Student: The target is the DNA-binding transcriptional activator DecR, from Bacteroidota.

Target sequence: MTEDLDKKILNLLQKNAKLTIKELAETLEMSTTPVFERIKRLEREGVIKGYVAIIDQEKVGRGQTVFVNIKMPVYTAENIALFEDQIREMPQVLECYHLAGPIDYQLKVVVENIKEYDRFLLEISKIRNVNIESSVIVLHDVKQQTAITL

Starting minibinder sequence: SNKNGPGFMRLDEYMEHISDLNITEVIEFAEFLKEHGYEFDPFEGIGIKEEDFKALLKEWRELRQ

A model of the two together, with the target as the first chain:
């Protein structure tokens, strides 16, 4: 019962975080206090990580997405920490995944154009013991969804 | 302040005043309260007299337009 309620709250907030506490409570057929307490608990526990606007990349001049596959030839704790720390500081990198398999990392990079992508590649080249294995240019977005239906 | 005294608002009490806000507005108002020296605890309440809370809420709403 309580886990089902958490899922309902998460589903509602993932669709519209501008719903008032009263609107949420009405939808859930509950009083407002327990709804609010549950939302704050979900925030405290890190189940809800935050609230952000979702924007259209093309309308803000960042319409070029590239997936960059990276191989780390010398796979040491020092090289891993150095690479990951530098990636965290690069605003063009929206996502970075440490992978199992033939590629060690995949980056999701957004840029305005190919010239900016070239400059990004230069920044990556400064990172020790990193090879760019491949780059895959996104032609268009078929589906981008933040909501996880529960 | 005493959590059971007249200078303390418990969750049920302030929810009567803020249930028409969404969660992001609640976060903004909590920041406003902190700027005025009031620490909001979402699980226990806030050390504030109800009239002072109402006055700050009204002020905050007017600043947002």
């Amino acid at each position: 019962m309580t886990e089902d309620l958490d899922k309902k709250i998460l589903n509602l907030l993932q669709k519209n975080a501008k719903l008032t506490i009263k609107e949420l409570a009405e939808t859930l057929e509950m009083s407002t206090t327990p709804v609010f307490e549950r939302i704050k608990r979900l925030e405290r526990e890190g189940v809800i990580k935050g609230y952000v606007a979702i924007i259209d990349q093309e309308k803000v001049g960042r319409g070029q997405t590239v997936f960059v596959n990276i191989k780390m030839p010398v796979y040491t704790a020092e090289n891993i920490a150095l690479f990951e720390d530098q990636i965290r500081e690069m605003p063009q990198v929206l996502e970075c995944y440490h992978l199992a398999g033939p590629i060690d990392y995949q980056l999701k990079v957004v840029v305005e154009n190919i010239k900016e992508y070239d400059r990004f590649l230069l920044e990556i080249s400064k990172i020790r013991n990193v090879n760019i294995e491949s780059s895959v240019i996104v032609l268009h977005d078929v589906k981008q969804q933040t909501a996880i239906t529960l | 302040s005493n959590k059971n005294g007249p200078g303390f608002m418990r969750l049920d009490e302030y929810m009567e005043h803020i249930s028409d806000l969404n969660i992001t507005e609640v976060i903004e108002f909590a920041e406003f309260l902190k700027e005025h020296g009031y620490e909001f605890d979402p699980f226990e309440g806030i050390g504030i007299k109800e009239e002072d809370f109402k006055a700050l809420l009204k002020e905050w709403r007017e600043l947002r337009q």

All structures and binding effects here come from computation rather than measurement.

The first step puts aspartate in place of binder Gly47, a strand residue with no lasting target contact. What happens?

Tutor: Predicted affinity is higher, and this variant becomes the template, the design that further substitutions build on. Asp47 makes no lasting contact either, so the interface does not explain the gain.

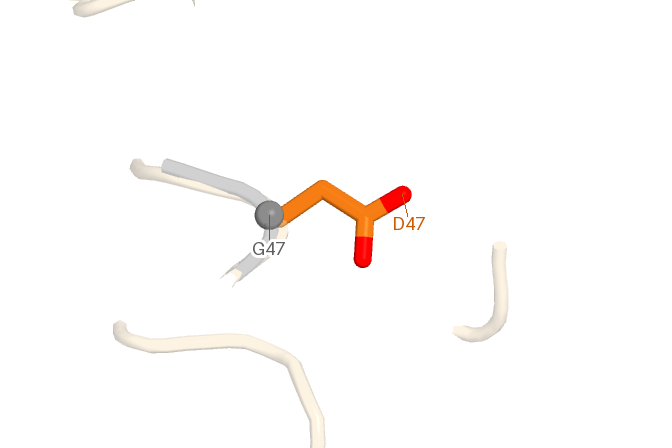
Aspartate (orange) in place of Gly47 (gray), with no target residue, otherwise blue, near enough to draw. The close-ups each come from a single predicted structure, whose polar contacts are dashed; the text goes by what most predictions agree on, which may be fewer bonds.

Student: Binder Val26, in the second helix, rests against target Phe36. What about isoleucine there?

Tutor: It is predicted to be neutral, so the template keeps valine. Ile26 reaches target Ile21 as well as Phe36, but binder Ile27 loses touch with target Tyr51. The gain and loss may cancel.

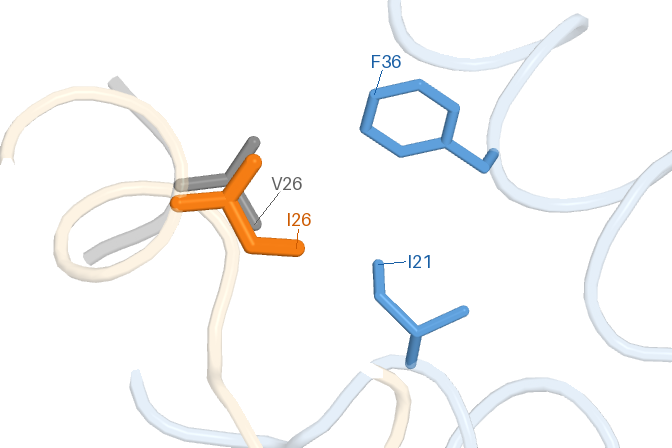
Isoleucine in place of Val26, with target Ile21 and Phe36.

Student: Binder Leu21, in a loop, shares a backbone hydrogen bond with target Ile21. How does isoleucine in place of Leu21 fare?

Tutor: Predicted affinity is much lower. That bond survives, but the one between binder Ser19 and target Ile21 disappears. Branching next to the backbone may distort the loop.

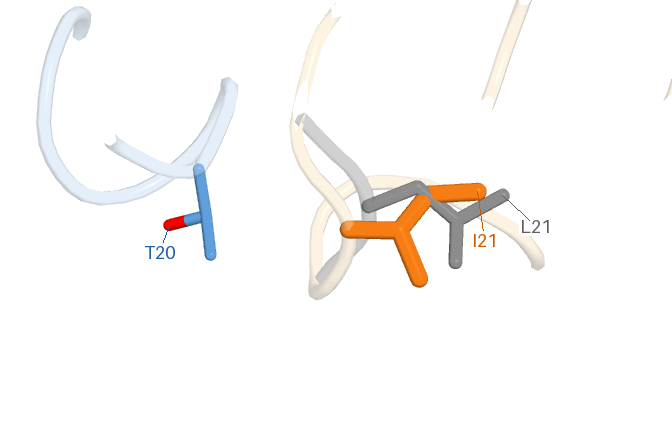
Isoleucine in place of Leu21, with target Thr20.

Student: And phenylalanine in place of Met15, which reaches from the binder's first helix to target Ile21, Thr32 and Phe36?

Tutor: This is predicted to be strongly deleterious. No reliable bound arrangement emerges, so the new contacts are unknown. A rigid ring probably cannot fit where flexible methionine does.

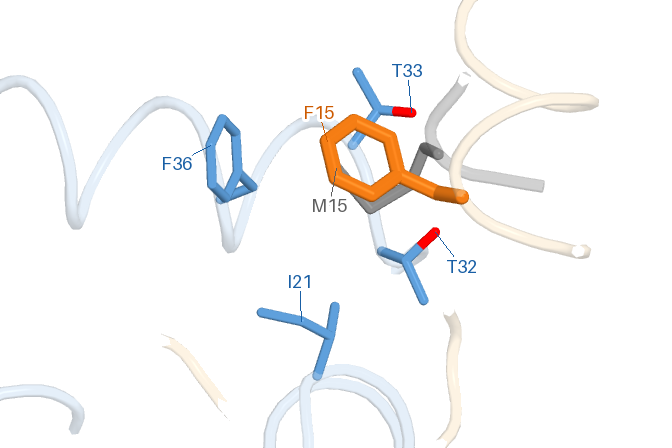
Phenylalanine in place of Met15, with target Ile21, Thr32, Thr33 and Phe36.

Student: Back at binder Leu21, with its backbone bond to target Ile21, what does valine do?

Tutor: It lowers predicted affinity. The bond holds, and binder Asp12 and Ile23 settle against target Thr33 and Ile21, respectively. However, binder Met15 loses target Thr32, Ile27 loses Tyr51, and Phe43 loses Arg41. Leucine's shape may help seat the wider interface.

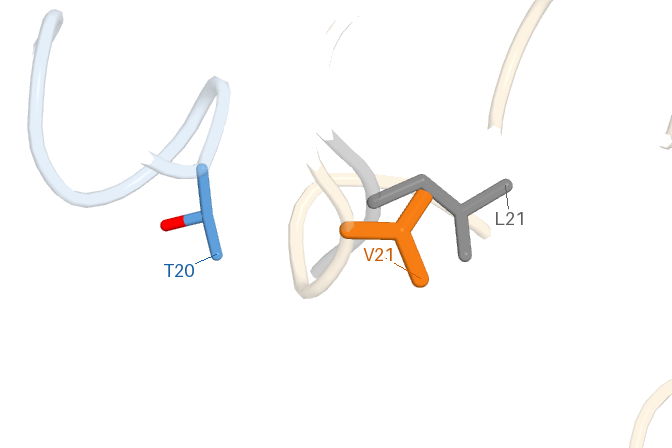
Valine in place of Leu21, with target Thr20.

Student: What about arginine in place of that same backbone-bonded Leu21?

Tutor: The substitution is predicted to be deleterious. The bond remains and the same contacts appear as with valine, while binder Ile27 again leaves target Tyr51. Arginine is unbranched near the backbone, so leucine's hydrophobic character may matter alongside its shape.

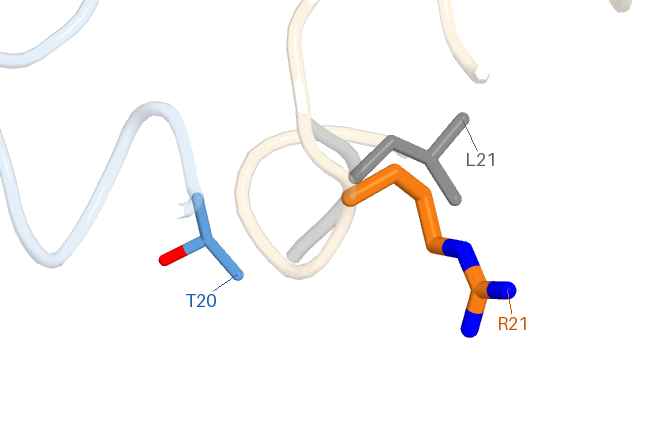
Arginine in place of Leu21, with target Thr20.

Student: Suppose lysine goes in place of binder Val26, against target Phe36?

Tutor: Predicted affinity falls sharply, and the binder has no dependable placement. Since valine and isoleucine both suit this spot, the likely problem is burying a charge in a hydrophobic patch.

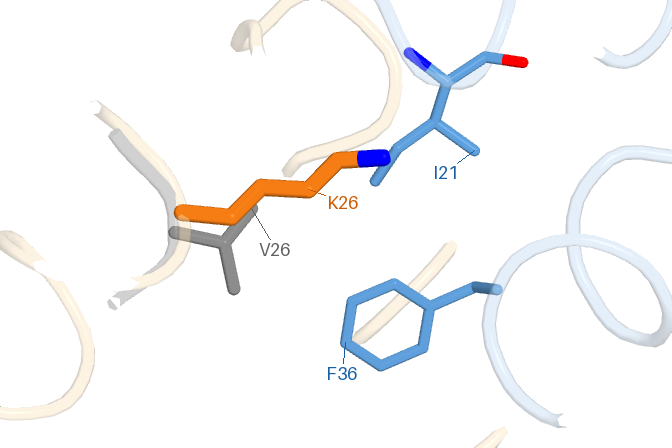
Lysine in place of Val26, overlaid on the template's pose, with target Ile21 and Phe36.

Student: And glutamate in place of binder Leu21, the backbone partner of target Ile21?

Tutor: That is predicted to be strongly deleterious. The backbone bond persists, so the contacts offer no explanation. Taken together, the variants suggest that leucine supports this loop better than either charged or beta-branched residues.

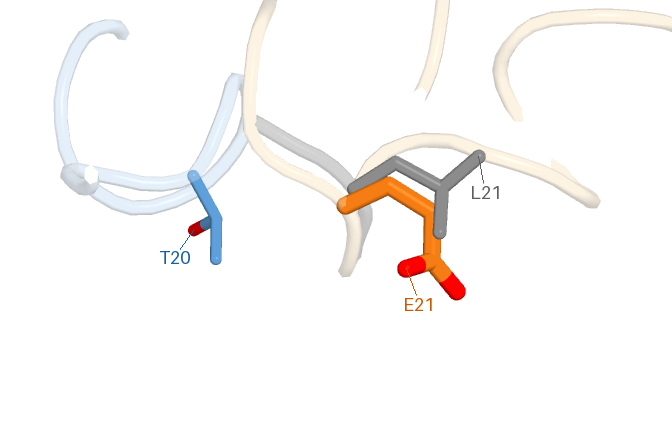
Glutamate in place of Leu21, with target Thr20.

Student: In the template's first helix, Asp12 only grazes target Thr33. What does threonine do there?

Tutor: It is predicted to be beneficial, and joins Asp47 in the template. Thr12 sits against target Thr33, plausibly because its methyl group offers a better packing surface than a charged carboxylate.

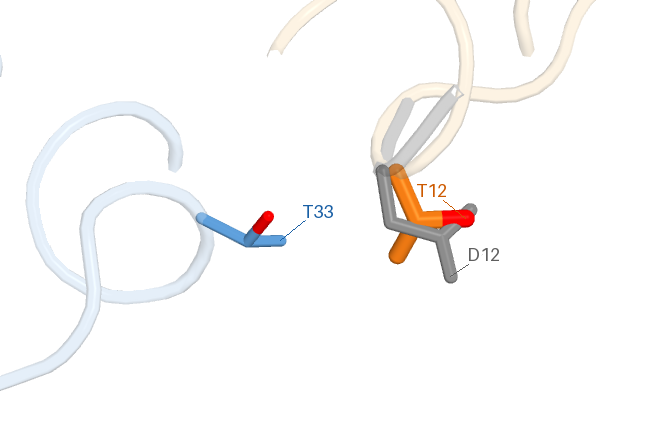
Threonine in place of Asp12, with target Thr33.

Student: Binder Ser19, in the loop, forms backbone hydrogen bonds with target Ile21 and Lys22 and touches Thr32. What follows from tyrosine in its place?

Tutor: Much lower predicted affinity. Tyr19 keeps the bond to target Lys22 and leans on that residue, but loses the Ile21 bond and the Thr32 contact. The ring seems too bulky to let the backbones approach properly.

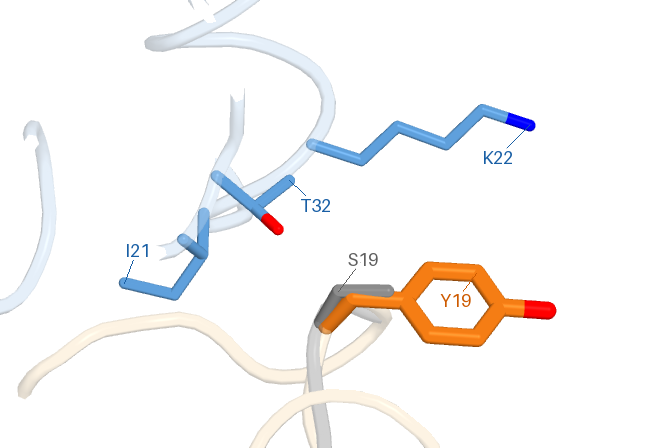
Tyrosine in place of Ser19, with target Ile21, Lys22 and Thr32.

Student: How about leucine in place of binder Ile18, a first-helix residue that just brushes target Ile21?

Tutor: Predicted affinity is about the same, and isoleucine stays. Leu18 is equally peripheral, which probably explains why exchanging these similar side chains matters little.

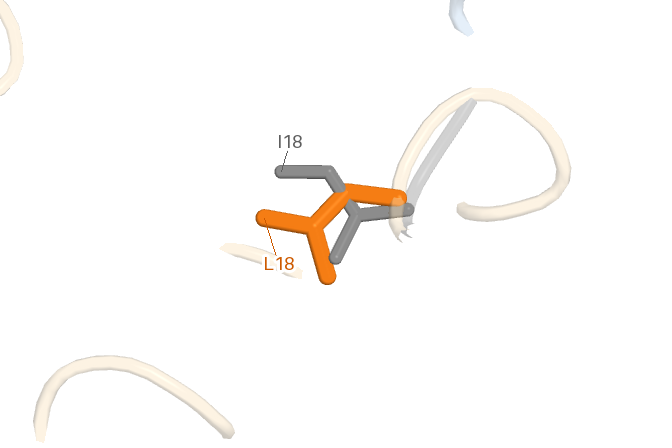
Leucine in place of Ile18, with no target residue near enough to draw.

Student: Binder Asn22, in the loop, lies against target Lys18. What if it becomes tyrosine?

Tutor: The effect is predicted to be strongly deleterious. Tyr22 touches target Lys18, Leu19 and Thr20, binder Ile23 gains a backbone bond to target Leu19, and binder Ile18 reaches target Phe36. Yet binder Ile23 and Pro42 both lose Phe36, and binder Phe43 loses target Glu37. The added contacts may come at the cost of more valuable central packing.

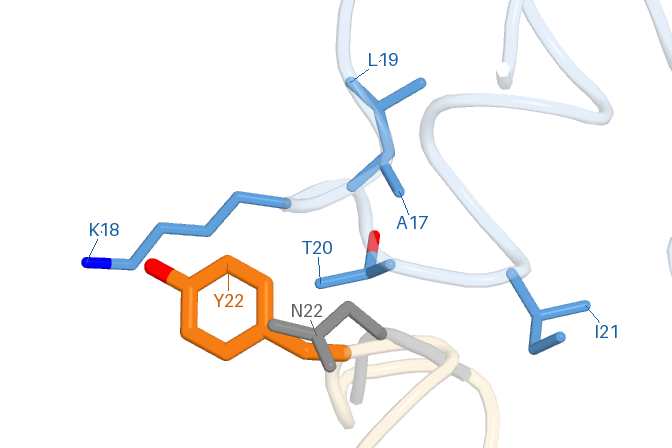
Tyrosine in place of Asn22, with target Ala17 through Ile21.

Student: What comes of leucine in place of binder Thr12, now resting on target Thr33?

Tutor: Predicted affinity is lower, so threonine remains. Leu12 still meets Thr33, leaving the cause unclear from contacts alone. With both aspartate and leucine behind threonine, the site may prefer something small and uncharged.

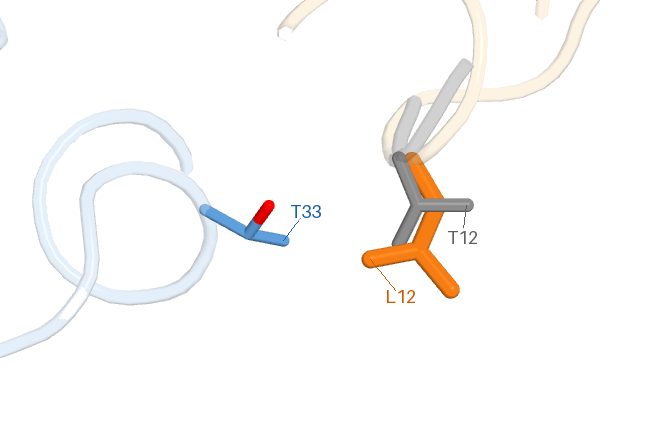
Leucine in place of Thr12, with target Thr33.

Student: Binder Thr24, in the second helix, contacts target Tyr51. How does aspartate compare?

Tutor: Its predicted affinity is far lower, with no trustworthy bound structure to inspect. Perhaps a carboxylate beside the aromatic ring sheds water without gaining a compensating partner.

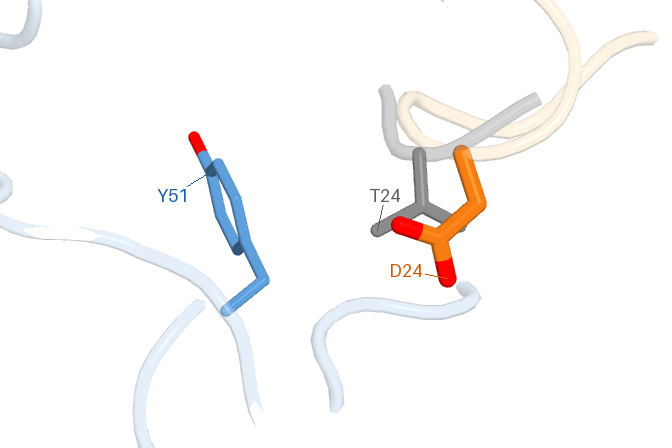
Aspartate in place of Thr24, with target Tyr51.

Student: Binder Ile27, along the same helix, also contacts target Tyr51. What about aspartate in its place?

Tutor: This step is predicted to be beneficial and enters the template. Asp27 trades the Tyr51 contact for a salt bridge with target Lys40, which apparently outweighs the like charge of nearby target Glu43. Packing shifts too: binder Ile23 gains target Ile21, while binder Met15 gains target Thr33 and loses Ile21 and Thr32.

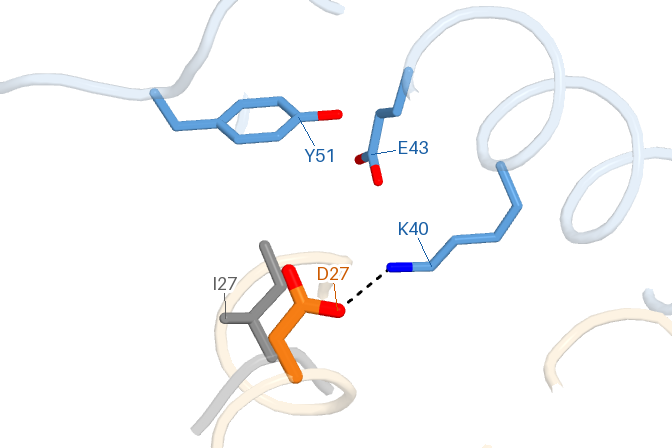
Aspartate in place of Ile27, with target Lys40, Glu43 and Tyr51.

Student: And threonine in place of binder Asn22, beside target Lys18?

Tutor: The prediction is neutral, so asparagine stays. Thr22 touches target Lys18 and Leu19, and binder Met15 regains target Ile21. A compact residue seems tolerated here, though the extra contacts bring no evident benefit.

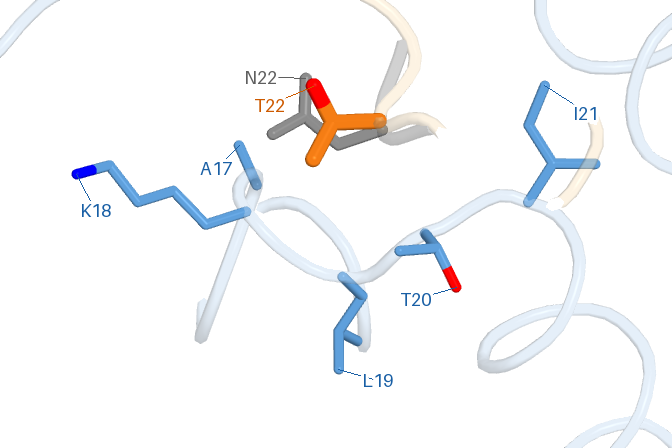
Threonine in place of Asn22, with target Ala17 through Ile21.

Student: Which design ranks highest overall?

Tutor: The one with threonine in place of Asp12 and aspartate in place of both Ile27 and Gly47. Its predicted affinity is much higher than the starting design's, and its interface is modelled with confidence.

Its sequence is: SNKNGPGFMRLTEYMEHISDLNITEVDEFAEFLKEHGYEFDPFEGIDIKEEDFKALLKEWRELRQ

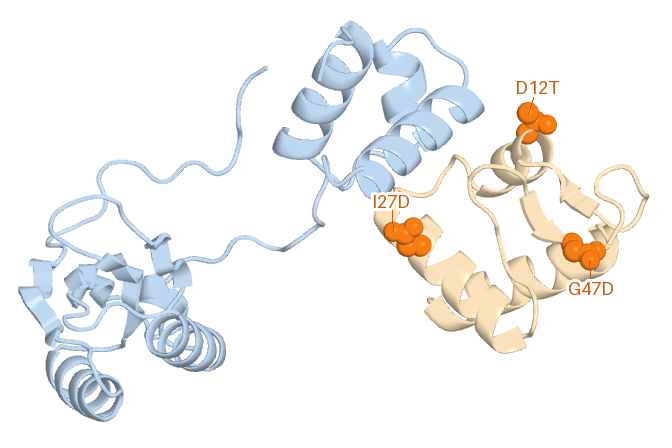
The final complex, with the target pale blue, the binder pale orange, and the substituted Thr12, Asp27 and Asp47 as orange spheres.

Student: So what does this target want from a binder?

Tutor: The predictions favor a hydrophobic cluster around target Phe36, supplied by binder Leu11, Met15, Ile23, Val26, Phe40 and Pro42, with Phe43 lying along target Lys40, Arg41 and Arg44. Of these binder positions, only 15 and 26 are varied: the first prefers methionine to phenylalanine, and the second accepts valine or isoleucine but not lysine.

They also favor a binder loop whose backbone pairs with target Ile21 and Lys22, with small serine at 19, leucine at 21 and a compact residue at 22. Tyrosine at 19 or 22 is best avoided, as are charged or beta-branched residues at 21.

Around that center, the binder is expected to do best with Thr12 against target Thr33, Thr24 against target Tyr51 and Asp27 paired with target Lys40, plus Asp47 away from the interface. Within the interface, the predictions reward added charge where it finds an opposite partner and penalize it where it seems only to displace close packing.